# Shaping a nanobody against a Nocardioides oxidoreductase domain protein

An arginine in a surface loop of the target meets several nanobody residues at once. Around it lie other charged side chains and a small uncharged patch on neighbouring strands. The target is a molybdenum cofactor oxidoreductase dimerisation domain-containing protein from Nocardioides.

Target sequence: MMTDAGLPQPSGCQPLDPRVAIDTAVEAREGRMCVLRGTACVHDATVAIVEVSTDGGESWHEATLTGPNEPAGPVEWEHPWVPEAPGVHTLLARATDSRGRRHDVGRDRLRVSRA

Starting nanobody: QVQLVESGGGLVQAGGSLRLSCAVSGRTSSTYLAGWFRQAPGKEREFVATIFWNSGTALYADSVKGRFTISRDTAKNMVFLQMNSLKIEDTALYYCAVLPDPNRPYLVDPSEYDYWGQGTQVTVSS

Predicted starting complex, target first:
Amino acid sequence: MMTDAGLPQPSGCQPLDPRVAIDTAVEAREGRMCVLRGTACVHDATVAIVEVSTDGGESWHEATLTGPNEPAGPVEWEHPWVPEAPGVHTLLARATDSRGRRHDVGRDRLRVSRA
Amino acid sequence: QVQLVESGGGLVQAGGSLRLSCAVSGRTSSTYLAGWFRQAPGKEREFVATIFWNSGTALYADSVKGRFTISRDTAKNMVFLQMNSLKIEDTALYYCAVLPDPNRPYLVDPSEYDYWGQGTQVTVSS
């Protein structure tokens, strides 16, 4: 990504990036462990917690932060999960930063195949 | 009806330590966050620390980071605040509070917490 001055942009969160993103390029099968992954971006604070829902927001579970945790850098997270039903699942992820602010929820869908 | 009872406050010299306890009792409701707030005379109630009940992940106000530690005992439904290296400006009435709703937007704002204790006084002398 280039700045408007034509210089290479350093690695990190861009102003328009989603604050929380879920990586749905993963295969999921009923009854087998699937590791959900993604990132969270907070420009002016570190990430305190990322929470993931696999049931459309009815329940939330803490993900593990798996990389550097710096302001303006993407913070990677993962959440192991064993799907209990086949079909399309609504996945949500949200981040709370070190100042206690909650950021926009990342949302995506994931198809779980039959066992 | 959820009830919160703080204890452990008192008079302590600057540089000293004190441990606050909060017993949470009453009918079952989920606990998402439990925290400590404080209010000095003539000032607004301010955030001190809060803990995610299930994981134990904690958030701290900048003024207390490195000196205070929040913890909880989920089996006994208790929340604790270990206060070290106390300063005169830590003098305040300290409140325990619980936020049961995981969907509140501002997790360090006292207006988001539904249940409150009566407070325990901490006085730090020189």

All structures and outcomes here are computed predictions, with no binding measured.

That arginine, target R102, hydrogen-bonds to binder Y32 in CDR1 and to the backbone of P102 and R104 in CDR3. The binder's CDR2 meets target I49, E62, T96 and S98. Numbering runs sequentially along each chain and follows no antibody scheme. Each variant is compared with the parent sequence, the best design up to that point.

## Variant 1: L107F

Following L107F, the nanobody is predicted to bind much more weakly. Binder L107, in CDR3, rests against target T96 and R102. Phenylalanine keeps both contacts, but two hydrogen bonds disappear: binder P102 to target R102, and binder N103 to target R94. The larger ring may fit only by disturbing its own loop.

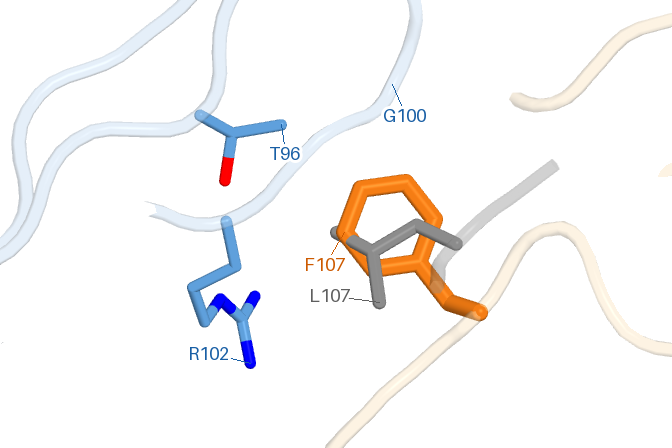
L107F, with the old side chain in gray, the new one in orange, and target T96, G100 and R102 in blue. Only one of the repeated predictions is pictured each time, with dashes for its possible hydrogen bonds; a bond that most other predictions lack is treated as absent in the text.

## Variant 2: L107T

The L107T form is expected to grip the target far less tightly. The complex cannot be modelled reliably, so the new contacts are unknown. Threonine is shorter and more polar than leucine, and probably cannot cover target T96 and R102 as well.

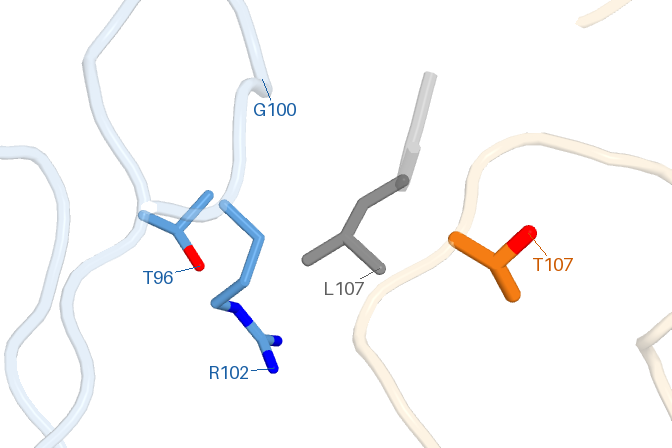
L107T beside target T96, G100 and R102.

## Variant 3: V108Y

V108Y is a worse predicted binder than the parent sequence. Valine at this CDR3 position only grazes target R99 and G100. Tyrosine lies against both and hydrogen-bonds to the backbone of target S98. Meanwhile, binder F52 loses its packing with target T96, and binder L59 with target S98. The local gains seem to come at the expense of CDR2.

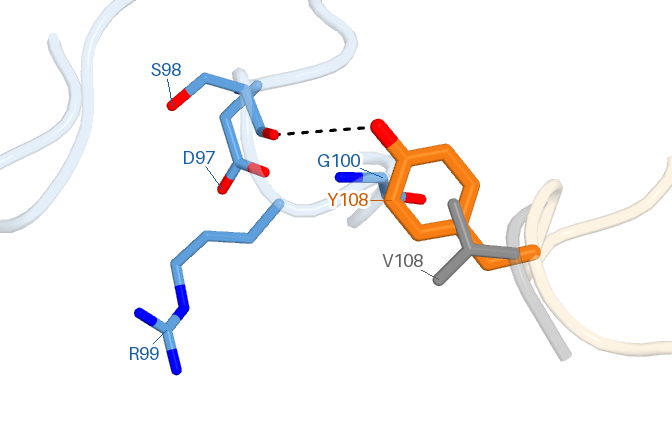
V108Y with target D97, S98, R99 and G100.

## Variant 4: L59D

The computed binding outcome for L59D is a large loss. Leucine in CDR2 sits against target S98, whereas the aspartate variant finds no dependable placement. A likely reason is that a short, charged group is costly to shield from water and replaces little of leucine's nonpolar surface.

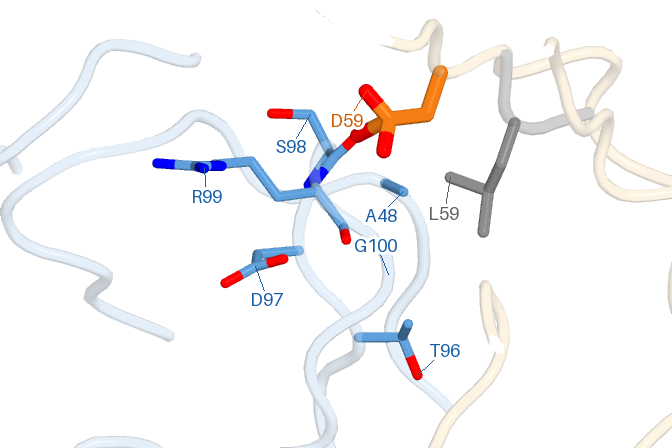
L59D near target A48 and T96 through G100.

## Variant 5: Y32N

With Y32N, modelled binding gets much worse. The CDR1 tyrosine leans on target E51 and hydrogen-bonds to both E51 and R102. With asparagine, the binder's position becomes uncertain. An amide can also form hydrogen bonds, but presumably lacks the reach and flat surface needed here.

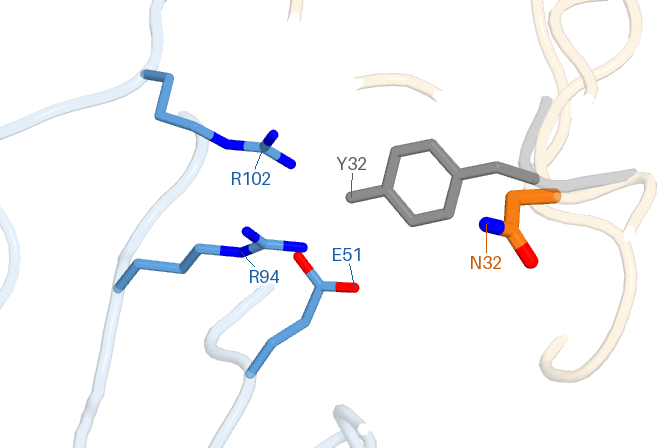
Y32N laid onto the earlier design's pose, with target E51, R94 and R102.

## Variant 6: P102L

Predicted affinity is compromised by P102L. The backbone of this CDR3 proline hydrogen-bonds to target R94 and R102, while leucine merely brushes the latter. Binder R104 also loses its backbone bond to target R102. New contacts appear, a salt bridge from binder D101 to target R94 and a backbone bond from binder P105 to target R102, but apparently do not compensate.

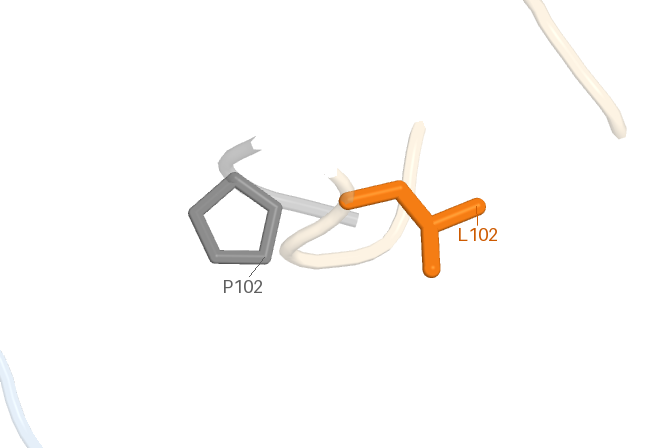
P102L, with the old binder laid onto the new pose and no target residue close enough to draw.

## Variant 7: V108E

After V108E, the nanobody is expected to bind far more weakly. Valine lies lightly against target R99 and G100, so an acid here might seem a natural partner for the arginine. Yet no trustworthy arrangement emerges, leaving no contacts to explain the loss. The starting design remains the parent sequence.

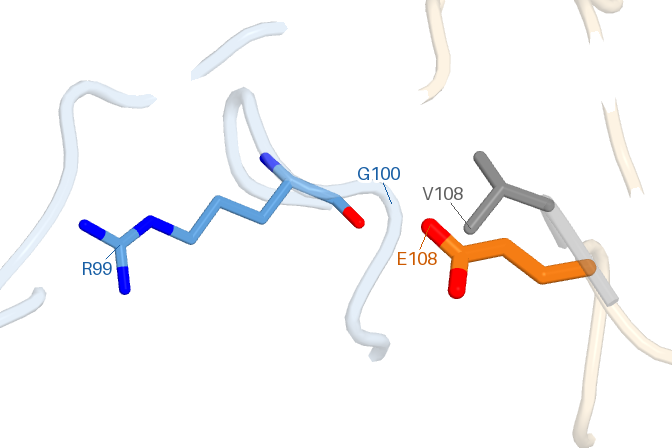
V108E beside target R99 and G100.

## Variant 8: P105R

The P105R form grips the target more tightly in the prediction. Proline at this CDR3 position scarcely reaches target R102. Arginine makes a backbone-to-backbone hydrogen bond with it and a salt bridge with target D104. Both may help, since arginine supplies a positive charge and the backbone NH that proline lacks.

Elsewhere, binder S55 and T57 settle against target E62 and I49, respectively, while binder L107 loses its packing with target R102. P105R is carried forward.

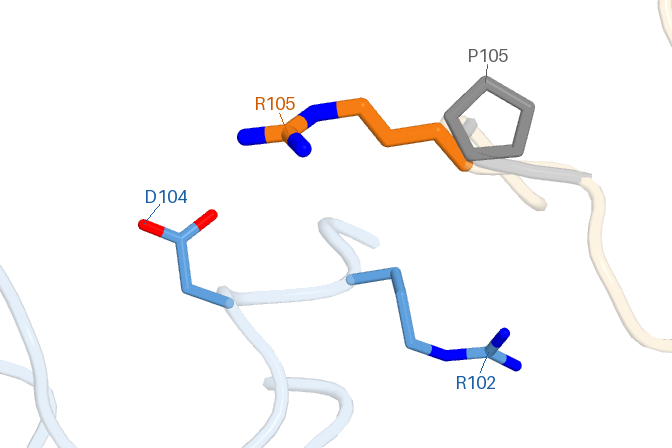
P105R with target R102 and D104.

## Variant 9: N103Q

N103Q is modelled as a poorer binder than the new parent sequence. Asparagine in CDR3 hydrogen-bonds to target R94, but glutamine only skims target G57, W60 and R94. One extra methylene probably moves the same amide out of bonding position.

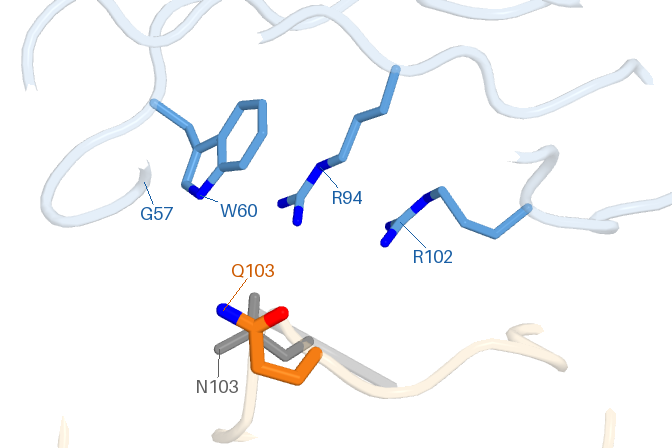
N103Q among target G57, W60, R94 and R102.

## Variant 10: V108T

For predicted binding, V108T is about a wash. Threonine turns valine's faint contact with target R99 and G100 into a hydrogen bond to the R99 backbone, without evident benefit. Being neutral and valine-sized may explain why it is tolerated where tyrosine and glutamate are not. The parent sequence keeps V108.

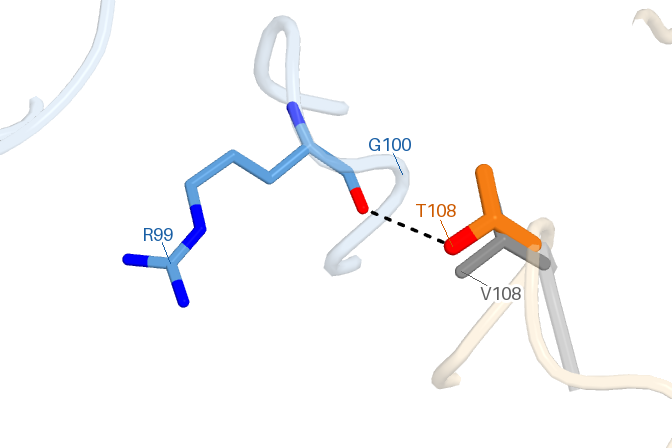
V108T next to target R99 and G100.

## Variant 11: P102D

With P102D, computed binding gets better. Aspartate preserves proline's backbone hydrogen bonds to target R94 and R102, and adds both packing and a salt bridge with R94. These appear to outweigh the hydrogen bonds lost from binder Y32 and N103 to target R94, and from the binder R104 backbone to target R102.

The contrast with leucine, though tried in an earlier parent sequence, suggests that the acid matters more than simply removing proline. P102D is carried forward with P105R.

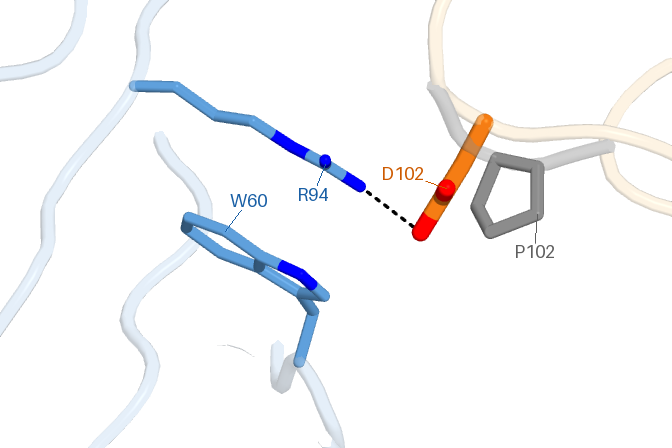
P102D with target W60 and R94.

## Variant 12: L107F

Predicted affinity is reduced by L107F in this parent sequence. Leucine now contacts target T96 and shares a backbone hydrogen bond with target G100. Phenylalanine retains both and adds packing against G100 and R102. However, binder Y32 no longer rests on target R102, nor binder S55 on target E62. Again, extra bulk seems to unsettle other contacts.

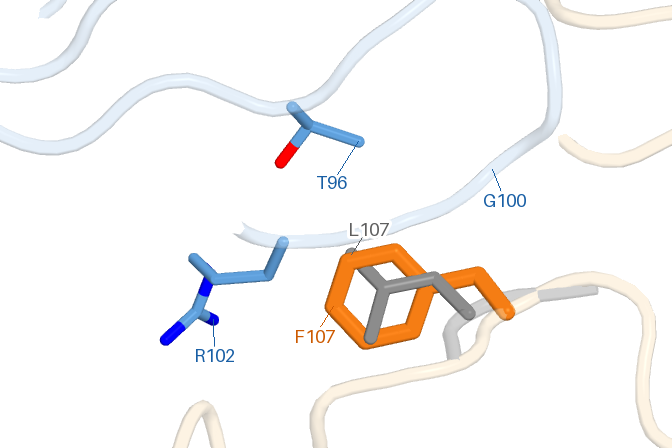
L107F alongside target T96, G100 and R102.

## Variant 13: N54R

Following N54R, the nanobody is predicted to bind more weakly. This CDR2 asparagine has no consistent target partner, while arginine hydrogen-bonds to the backbone of target W60. The contacts do not explain the decline, and N54 stays.

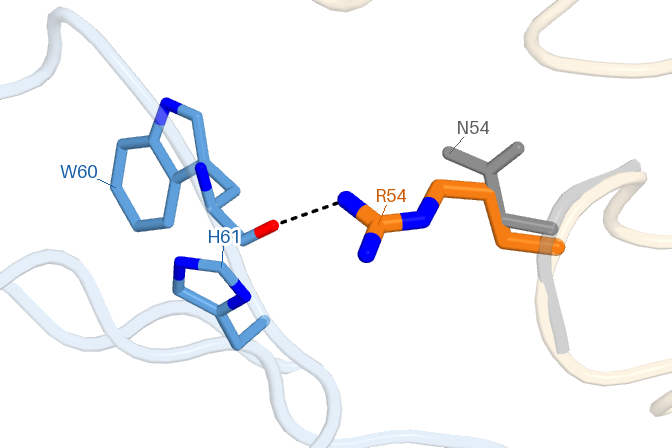
N54R near target W60 and H61.

## Variant 14: Y32N

The Y32N form is expected to hold the target far less tightly than the parent sequence does. Tyrosine now both packs and hydrogen-bonds with target E51 and R102, and asparagine again leaves the complex without a reliable model. The two CDR3 changes apparently cannot make up for the missing ring.

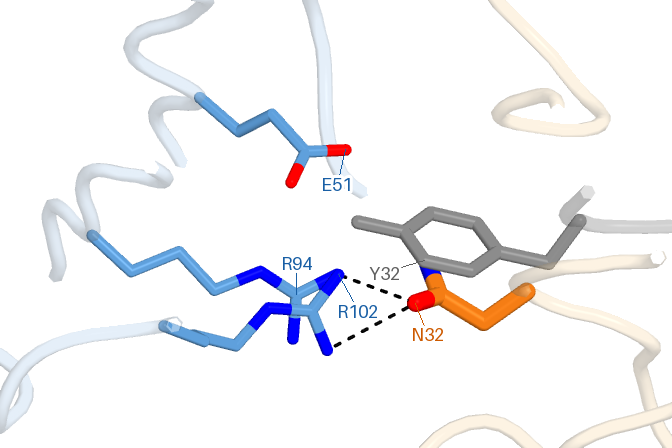
Y32N with target E51, R94 and R102.

## Variant 15: T57V

T57V is a better predicted binder than the parent sequence. Threonine in CDR2 touches target I49 and hydrogen-bonds to target E62. Valine swaps the hydroxyl for a methyl group and nestles against target A48 and I49. The bond to E62 is lost, as is the one from binder S55, which suggests that covering this nonpolar patch is worth more than those polar contacts. T57V is kept.

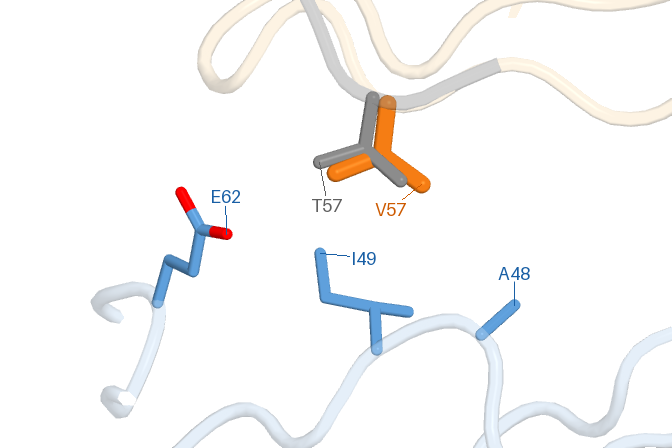
T57V with target A48, I49 and E62.

## T57V, P102D and P105R together

The best design overall carries these three changes. It is predicted to bind far better than the starting nanobody, and its interface is modelled with confidence.

Final nanobody: QVQLVESGGGLVQAGGSLRLSCAVSGRTSSTYLAGWFRQAPGKEREFVATIFWNSGVALYADSVKGRFTISRDTAKNMVFLQMNSLKIEDTALYYCAVLPDDNRRYLVDPSEYDYWGQGTQVTVSS

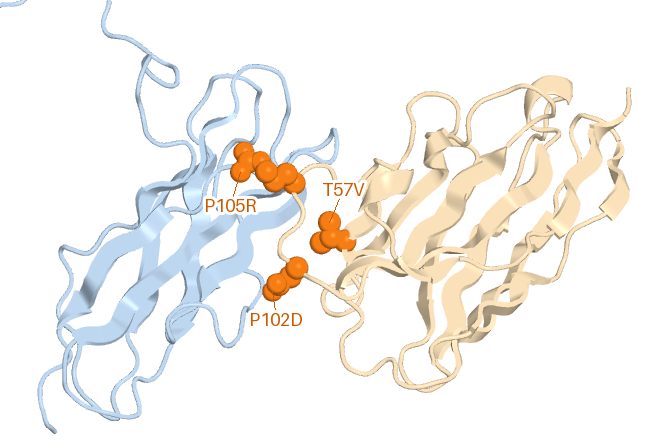
The final complex, with the target in pale blue, the binder in pale orange, and the T57V, P102D and P105R side chains as orange spheres.

## What this target wants from a binder

The predictions favor a tyrosine at binder position 32, spanning target E51 and R102. In CDR2 they favor nonpolar side chains: F52 on target I49 and T96, V57 on target A48 and I49, and L59 on target S98. In CDR3 they favor matched charges, with binder D102 facing target R94 and binder R105 facing target D104, while both backbones bond to target R102. Leucine fares best of the residues tried at binder position 107, whose backbone pairs with target G100, and position 108 suits a small, neutral residue.

The changes to avoid, by these predictions, are short polar or charged replacements for binder Y32, L59 or L107, aromatic bulk at 107 or 108, glutamate at 108, leucine at 102, glutamine at 103 and arginine at 54. An added contact is not enough by itself, and has to be weighed against what the rest of the interface gives up.